Substitutions in an antibody Fv directed at a DUF3224 protein

The target, a DUF3224 domain-containing protein from Nitrospirota: MRFRRSIVPTVFLLVMSMGLFYEAEAKTVAAGHATVSWKGQGVIDDLGDGYRAFSGTITGTLLVKHLPEGSAPAQIHAGKIDCQAVFRISETNEERHTALCIVRAHEGKDLAYGEMRCAGKKHECKGEFTWVWGRGGFKGITGTTPYVGGIFIEDQKEGRIYGSAHWPEMTYSLP

The starting antibody Fv: VH: EVQLVESGGGLVQPGGSLRLSCAASGFTVSNYQMHWVRQAPGKGLEWVGLIWPKYDFTIYDPKFQDRATISADNSKNTAYLQMNSLRAEDTAVYYCARLTEDFTLYWGQGTLVTVSS VL: DIQMTQSPSSLSASVGDRVTITCRASRDIDGDVNWYQQKPGKAPKVLIYYADSLEEGVPSRFSGSGSGTDYTLTISSLQPEDFATYYCLQNYLSLWTFGQGTKVEIK

Structure prediction before any mutation:
């Protein structure tokens, strides 16, 4: 059955000891501040009461500005992000955004899948990007990254939106 | 207009393998997550996994991880589920489904797999 | 892995009754719940997405509600064609999971 093991990421961190050994240790990568600039294409429905819903695709670019000196080198410098998204948008009430995203880096060789969820006021949707699966250099990726994003409707009839997202400290764990 | 047609079900002996097909029309399979869900006779729905073919990206429920492979052939607009090491409890109707733009599932009609000696 | 606990497992009700079905998630899933109807011998069909949004073409007697961990599907006035099994599905994180289902029988 189970023994209790106490490892936390950085922690001891545990405890080097004992048990210790058999399990591959996750390595946290702190890549610095990341910014995403993106465009979306889909359908925008008017839900009434000041709400609209976007359903569609998002394509954008991700740029990582690494932490100052002394930090481990970042794994991602620039990447492409492609998402399928549902955004509830409001001028006066709380918004909710959900996106299922592929992040590609290293000229397309490394790919990760993550899921973004946030809530908040227009232009300040706060939440997390959860790293779920990866390939290549991202194999075994896990973890979460804090997220803040904003969305603007460019053309409601044609279903075009755009926006930006900020990952104040882009982090994830690799085996 | 959108259609999903599963095929490849049938009778299989325990320990055997099966490859199910999900032929799609009315949309391009490569652009969408394609999900597999099964339902044993008289039982509830059980998620098996997904593929997003454009990115060759797959996720499986852990109980199927060692025995299932989800794939797609974009030239045939078809997704596949391969199941190996079949057991009697794998007897089920297997559905494919497309993830819609509203994050719902649009389902095919299913194909029955019966695992029996 | 997010568990969805659905109740009741079955119920009997008369035409015109108000029926409620609940799902409880093992963690906060922020409204990422869909509700599906499955009639015997047929594939499931979506009724409600994002906890409370009615799918196009679904009668207005169906509604969804809830937040956090607790979600409800309501049929305000049960009709003969509503005999079916109903499922919730969490789509908050991958490794999607269904509730166990609720069979609704009409007296």
């Amino acid at each position: 059955m189970r023994f209790r093991r106490s490892i936390v990421p950085t922690v001891f961190l545990l405890v080097m000891s004992m048990g210790l050994f058999y399990e591959a240790e996750a390595k946290t990568v702190a890549a610095g501040h990341a910014t995403v600039s993106w465009k979306g294409q889909g359908v925008i429905d008017d839900l009434g009461d000041g709400y609209r819903a976007f359903s569609g695709t998002i394509t954008g670019t991700l740029l990582v500005k690494h932490l100052p000196e002394g930090s481990a080198p970042a794994q991602i410098h620039a990447g492409k992000i492609d998402c399928q998204a549902v955004f509830r948008i409001s001028e006066t009430n709380e918004e909710r955004h959900t996106a299922l995203c592929i992040v590609r880096a290293h000229e397309g060789k490394d790919l990760a899948y993550g899921e973004m969820r946030c809530a908040g006021k227009k232009h300040e949707c706060k939440g997390e990007f959860t790293w779920v699966w990866g390939r290549g250099g991202f194999k075994g990726i896990t973890g979460t990254t804090p997220y803040v994003g904003g969305i603007f409707i460019e053309d409601q009839k044609e279903g075009r939106i755009y926006g930006s997202a900020h990952w104040p400290e882009m982090t994830y764990s690799l085996p | 207009e959108v259609q999903l047609v599963e095929s490849g079900g049938g009778l299989v002996q325990p320990g055997g393998s099966l490859r199910l097909s999900c032929a799609a029309s009315g949309f391009t399979v490569s652009n969408y997550q394609m999900h597999w869900v099964r339902q044993a006779p008289g039982k509830g729905l059980e998620w098996v996994g997904l593929i997003w073919p454009k990115y060759d990206f797959t996720i499986y429920d852990p109980k199927f991880q060692d025995r299932a492979t989800i794939s797609a052939d974009n030239s045939k607009n078809t997704a596949y589920l391969q199941m190996n090491s079949l057991r009697a409890e794998d007897t089920a109707v297997y559905y494919c489904a497309r993830l819609t733009e509203d994050f719902t599932l649009y389902w095919g009609q299913g194909t029955l797999v019966t695992v029996s000696s | 892995d997010i568990q969805m606990t659905q109740s009741p497992s079955s119920l009997s009700a008369s035409v015109g009754d108000r029926v409620t079905i609940t799902c409880r998630a093992s963690r906060d899933i922020d409204g990422d719940v869909n509700w599906y109807q499955q009639k015997p011998g047929k594939a499931p069909k979506v009724l409600i997405y994002y906890a409370d949004s009615l799918e196009e073409g679904v009668p207005s007697r169906f509604s969804g509600s809830g937040s956090g961990t607790d979600y409800t599907l309501t049929i305000s006035s049960l009709q003969p064609e509503d005999f079916a099994t109903y499922y919730c599905l969490q789509n908050y994180l991958s490794l999607w999971t269904f509730g166990q289902g609720t069979k609704v029988e009409i007296k």

The site lies on β-strands, where hydrophobic residues such as Val86, Leu100, Ile102, Tyr113 and Trp133 mix with Glu115 and several arginines, including Arg88, Arg96 and Arg117. Antibody residues carry H: or L: for the heavy or light chain, each numbered sequentially, and target residues have no prefix. Every structure and outcome here is predicted, and none is measured. Each step is compared with the current lead, initially the starting Fv.

Step 1. In CDR-H1, H:glutamine 33, which grazes Leu100 and Tyr113, is changed to phenylalanine. The predicted effect is negative. The ring packs against Gln84, Leu100 and Tyr113, but H:Trp52 loses Tyr113 and L:Ser94 loses its side-chain hydrogen bond to Glu115. The added bulk may disturb neighboring contacts.

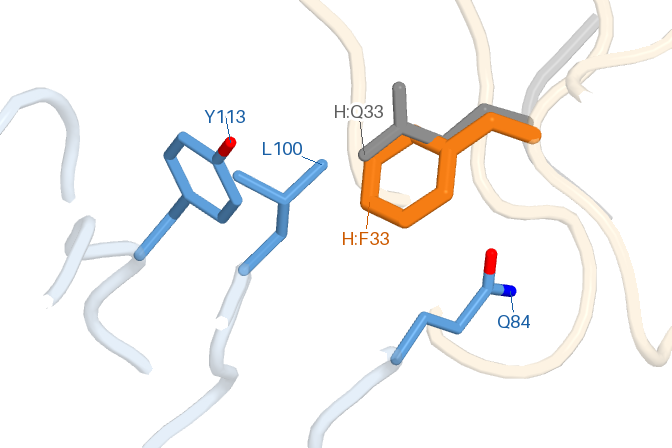
H:glutamine 33 (gray) to phenylalanine (orange), with target residues Gln84, Leu100 and Tyr113 (blue). The close-ups each come from a single predicted structure, whose polar contacts are dashed; a bond that most other predictions lack is treated as absent in the text.

Step 2. The same lightly contacting H:glutamine 33 is changed to asparagine. This variant ranks lower. The shorter amide only brushes Gln84 and Leu100, and L:Ser53 loses its hydrogen bond to Arg88. Glutamine may offer a better reach than either replacement.

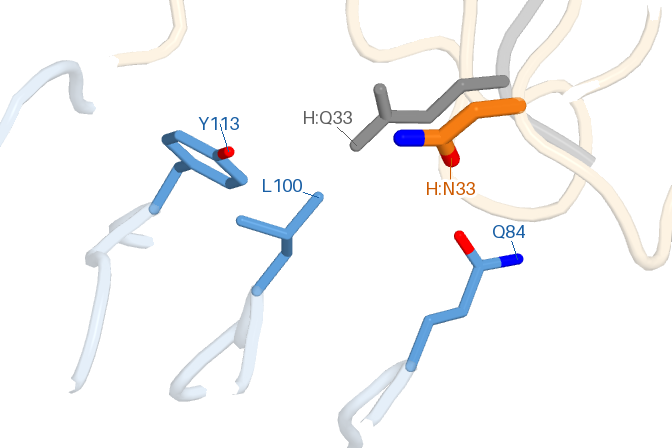
H:glutamine 33 to asparagine, with Gln84, Leu100 and Tyr113.

Step 3. In CDR-L3, L:serine 94, which hydrogen-bonds to Glu115 through both backbone and side chain, is changed to asparagine. The calculation strongly disfavors it. No reliable pose emerges, so a poor fit of the amide beside Glu115 is only a conjecture.

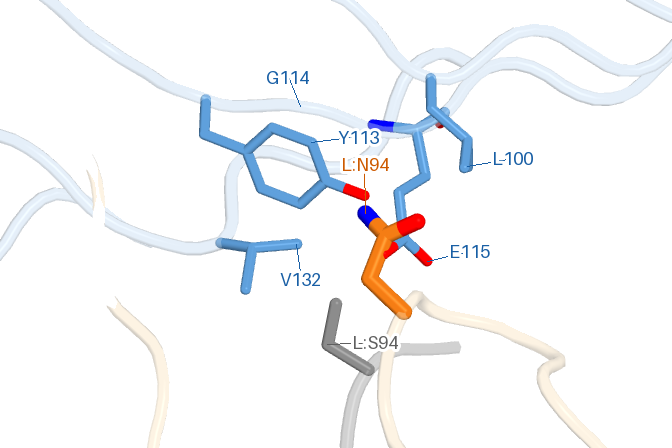
L:serine 94 to asparagine, laid onto the earlier pose near Tyr113, Glu115 and Val132.

Step 4. Three substitutions come together: H:threonine 58 to alanine, L:glycine 31 to aspartate and L:serine 53 to isoleucine. The threonine backbone hydrogen-bonds to Trp133, the glycine grazes Arg96, and the serine hydrogen-bonds to Arg88. Predicted binding is stronger, and all three enter the lead. H:Ala58 makes no steady contact, L:Asp31 forms a salt bridge with Arg96, and L:Ile53 packs against Leu47. Charge pairing and hydrophobic burial plausibly outweigh the lost bonds, although their shares cannot be separated.

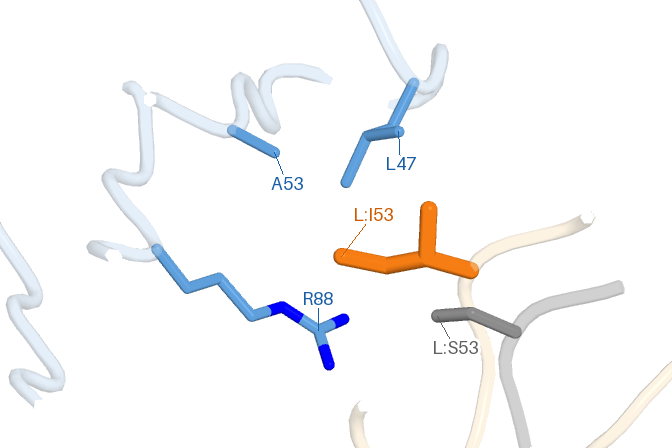
L:serine 53 to isoleucine, with Leu47, Ala53 and Arg88.

Step 5. This step changes H:tyrosine 55 to phenylalanine, H:aspartate 56 to glycine and L:aspartate 31 to glycine. The tyrosine rests on Ile102 and Leu111, with a backbone bond to Arg135; H:Asp56 skims Trp133, and L:Asp31 pairs with Arg96. Predicted binding is weaker. H:Phe55 keeps Ile102 and the backbone bond while exchanging Leu111 for Arg104, and both glycines make little contact. The lost salt bridge is a plausible cause, though not an isolated one.

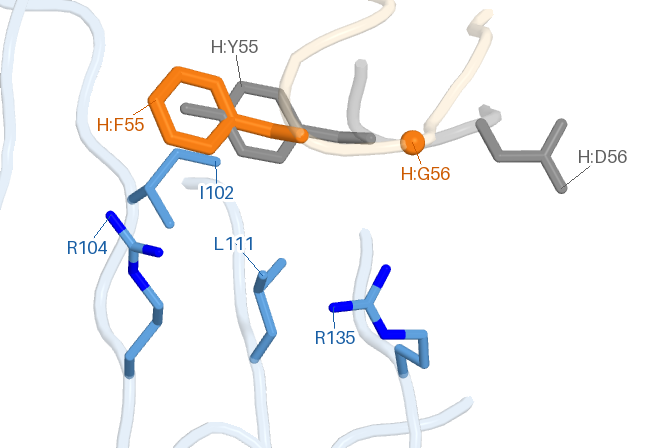
H:tyrosine 55 to phenylalanine and H:aspartate 56 to glycine, with Ile102, Arg104, Leu111 and Arg135.

Step 6. H:tyrosine 55, lying against Ile102 and Leu111 in CDR-H2, is changed on its own to leucine. The variant ranks far lower and cannot be placed with confidence. Since the phenylalanine variant retains a pose, this patch may need a flat aromatic ring.

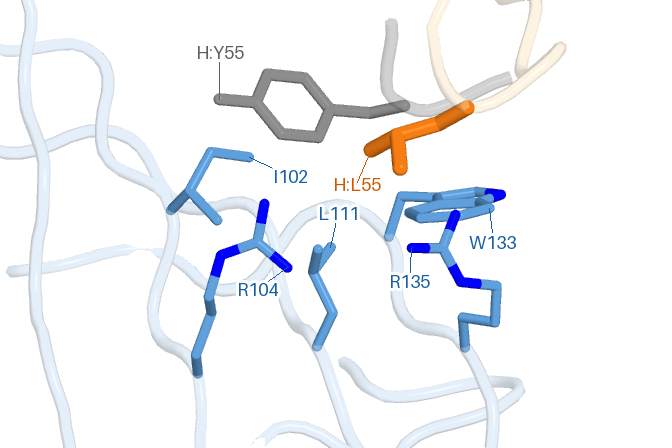
H:tyrosine 55 to leucine, laid onto the earlier pose near Ile102, Leu111 and Arg135.

Step 7. In the same loop, H:phenylalanine 57, which packs against Tyr113 and Trp133, is changed to methionine. The predicted effect is positive, and the lead takes up the substitution. The partners are unchanged, so the contacts do not explain the gain. A flexible thioether may settle against these rings more easily than a rigid phenyl group.

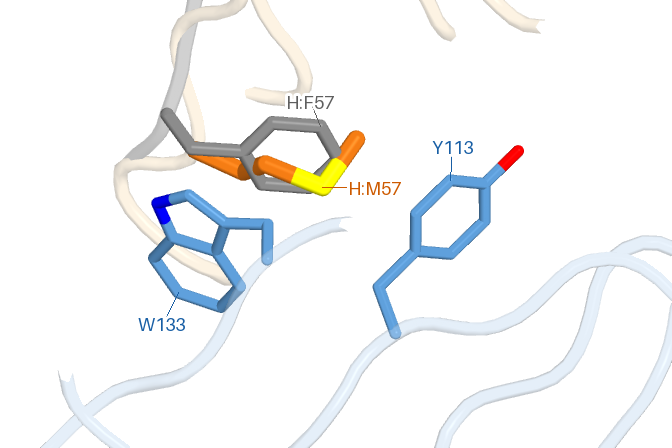
H:phenylalanine 57 to methionine, with Tyr113 and Trp133.

Step 8. In CDR-H3, H:aspartate 102, hydrogen-bonded to Ser55, is changed to asparagine. The ranking hardly moves, and the lead stays. The amide preserves the bond, suggesting that the negative charge is dispensable.

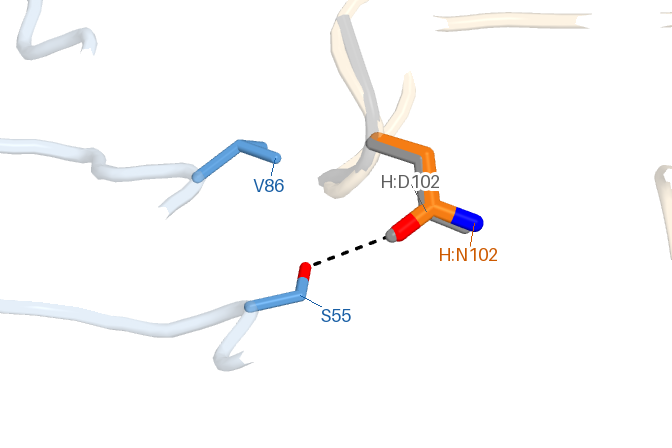
H:aspartate 102 to asparagine, with Ser55 and Val86.

Step 9. H:aspartate 56 to glutamine is combined with L:tyrosine 50 to lysine. The aspartate skims Trp133, while the CDR-L2 tyrosine packs on Val86, Arg88 and Arg96 and hydrogen-bonds to Thr98 and the backbone of Arg96 and His97. Predicted binding is about the same, so neither is kept. L:Lys50 retains only the Thr98 bond, but H:Gln56 bonds to Arg135 and H:Ile59 gains packing on Trp133. Gains and losses may cancel.

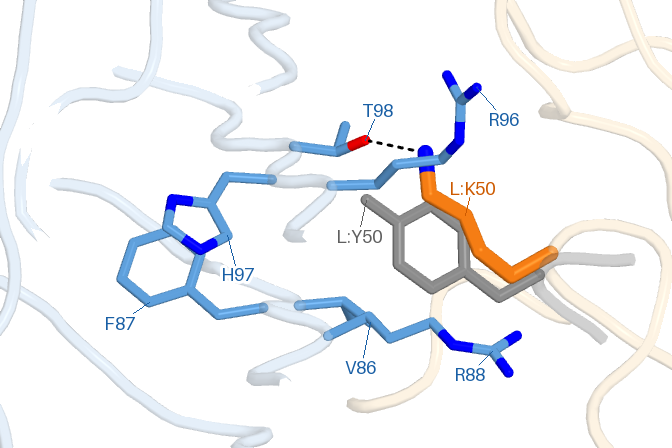
L:tyrosine 50 to lysine, with Val86, Arg88, Arg96, His97 and Thr98.

Step 10. The substitutions are H:methionine 57 to phenylalanine, L:isoleucine 53 to threonine and L:leucine 93 to aspartate. The methionine lies against Tyr113 and Trp133, the isoleucine against Leu47 and Arg88, and the leucine against Thr130. The predicted effect is strongly negative. H:Phe57 keeps the same partners, L:Thr53 trades packing for a hydrogen bond to Arg88, and L:Asp93 leaves Thr130 and grazes Glu115. Reversing step 7 probably contributes, as may the lost hydrophobic contacts and the closeness of two carboxylates.

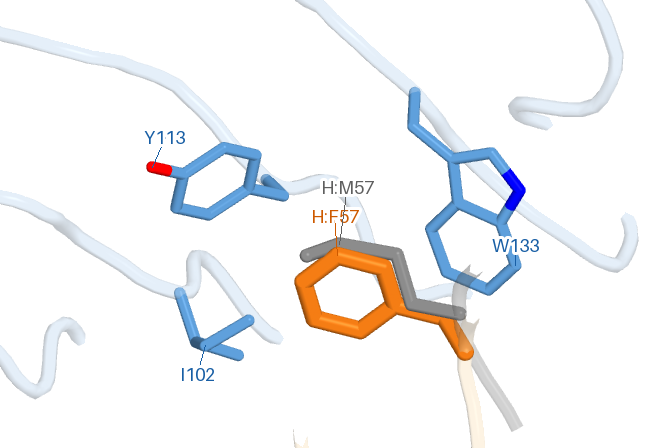
H:methionine 57 to phenylalanine, with Ile102, Tyr113 and Trp133.

Step 11. Next come H:isoleucine 59 to arginine, L:aspartate 32 to glutamate and L:serine 94 to leucine. The isoleucine packs on Tyr113, the aspartate bonds to Thr98 and forms a salt bridge with Arg117, and the serine bonds to Glu115. The combination is heavily disfavored by the calculation and yields no dependable pose. Each replacement is larger and could disrupt an existing contact, but none can be singled out.

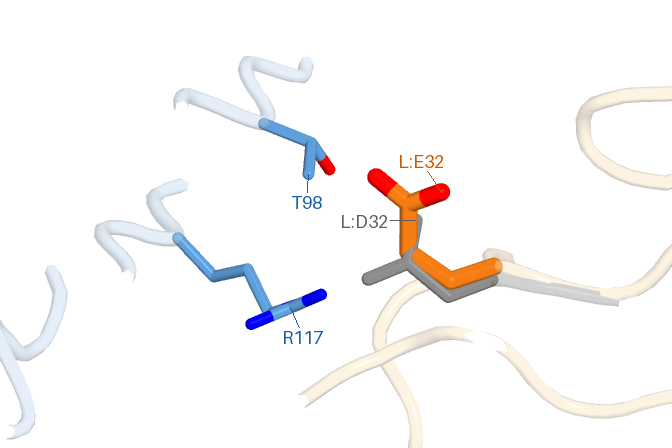
L:aspartate 32 to glutamate, laid onto the earlier pose near Thr98 and Arg117.

Step 12. L:tyrosine 50 to leucine accompanies L:serine 94 to histidine. The tyrosine spans Val86, Arg88 and Arg96 through Thr98, and the serine bonds to Glu115. The predicted effect is neutral, leaving the lead in place. L:Leu50 contacts only Arg88, while L:His94 keeps the backbone bond to Glu115 and packs on Val132. That packing may offset the losses, and the serine hydroxyl is apparently not indispensable.

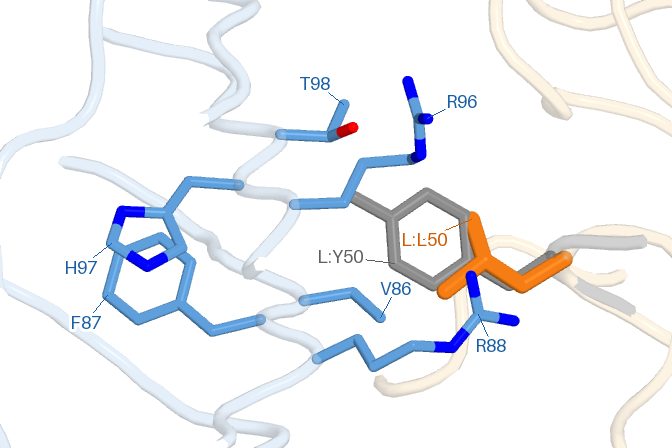
L:tyrosine 50 to leucine, with Val86, Arg88, Arg96, His97 and Thr98.

Step 13. H:aspartate 102, the hydrogen-bonding partner of Ser55, is changed to proline. The variant ranks level with the lead and is set aside. Proline only brushes Ser55 and Val86, so the bond itself seems to matter little.

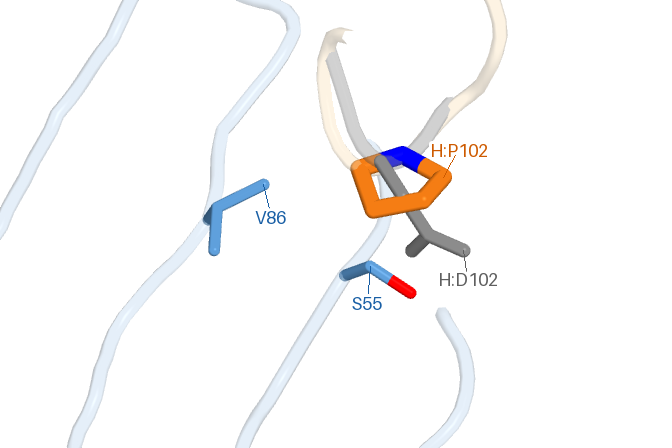
H:aspartate 102 to proline, with Ser55 and Val86.

Step 14. In CDR-H3, H:glutamate 101 to lysine is paired with H:phenylalanine 103 to leucine. The glutamate lightly touches Ser55 and Val86, and the phenylalanine covers Gln84, Ala85, Val86, Thr98 and Leu100. The calculation favors the pair, which joins the lead. H:Lys101 packs against Val43 and Ser55, and H:Leu103 keeps Gln84, Val86 and Leu100. Elsewhere, H:Trp52 gains Ile102 and L:Asp30 gains Arg117. The lysine's long aliphatic stem, the smaller leucine, or both may help the loop seat.

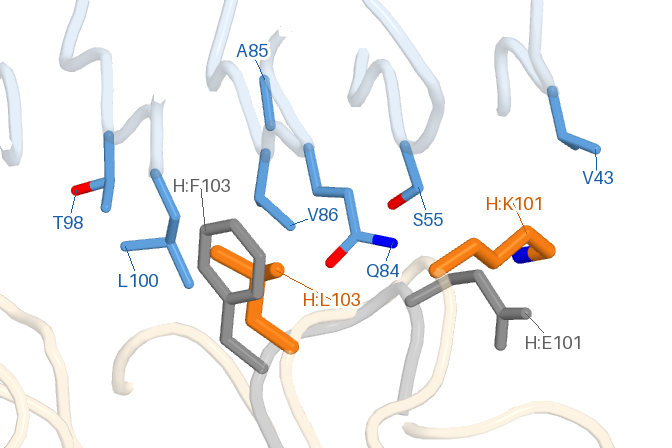
H:glutamate 101 to lysine and H:phenylalanine 103 to leucine, with Val43, Ser55, Gln84, Val86 and Leu100.

Step 15. This step changes H:leucine 99 to isoleucine, L:aspartate 31 to phenylalanine and L:aspartate 52 to glutamate. The leucine grazes Gln84 and Leu100; both aspartates form salt bridges with Arg88, and L:Asp31 also with Arg96. Predicted binding barely changes, and the lead is retained. H:Ile99 stays marginal, L:Phe31 packs on Arg96, and L:Glu52 has no steady partner. New interactions, including a salt bridge from H:Lys101 to Asp45, may compensate for those lost.

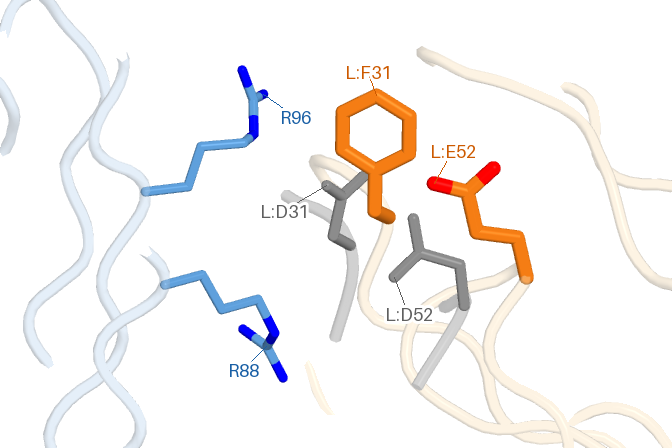
L:aspartate 31 to phenylalanine and L:aspartate 52 to glutamate, with Arg88 and Arg96.

The best design overall is the lead from step 14: VH: EVQLVESGGGLVQPGGSLRLSCAASGFTVSNYQMHWVRQAPGKGLEWVGLIWPKYDMAIYDPKFQDRATISADNSKNTAYLQMNSLRAEDTAVYYCARLTKDLTLYWGQGTLVTVSS VL: DIQMTQSPSSLSASVGDRVTITCRASRDIDDDVNWYQQKPGKAPKVLIYYADILEEGVPSRFSGSGSGTDYTLTISSLQPEDFATYYCLQNYLSLWTFGQGTKVEIK

It carries H:Met57, H:Ala58, H:Lys101, H:Leu103, L:Asp31 and L:Ile53. It ranks far higher than the starting Fv, and its modelled interface is confident.

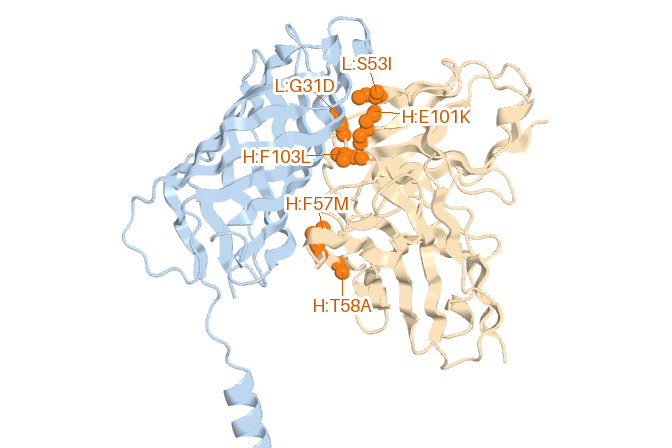
The final complex, with the target pale blue, the antibody pale orange and the changed side chains as orange spheres.

Against this target, the predictions favor hydrophobic packing from the heavy chain. CDR-H2 covers Ile102, Leu111, Tyr113 and Trp133 with H:Trp52, an aromatic H:Tyr55, a flexible H:Met57 and H:Ile59. In CDR-H3, H:Lys101 and H:Leu103 are favored as a pair, reaching Val43 and the patch around Val86 and Leu100, while H:102 tolerates varied side chains.

From the light chain, the predictions favor aspartates at L:30, L:31, L:32 and L:52 facing Arg88, Arg96 and Arg117, although some of these bridges appear replaceable. They also favor hydrophobic residues at L:53 and L:93, against Leu47 and Thr130, and serine at L:94 beside Glu115, where histidine is tolerated in combination. L:Tyr50 makes broad contact, yet variants lacking it hold their rank. The single substitutions to avoid are leucine at H:55, asparagine at L:94, and phenylalanine or asparagine at H:33. Added bulk at H:59, L:32 and L:94 together is also disfavored, as is the combination that places an acid at L:93 near Glu115.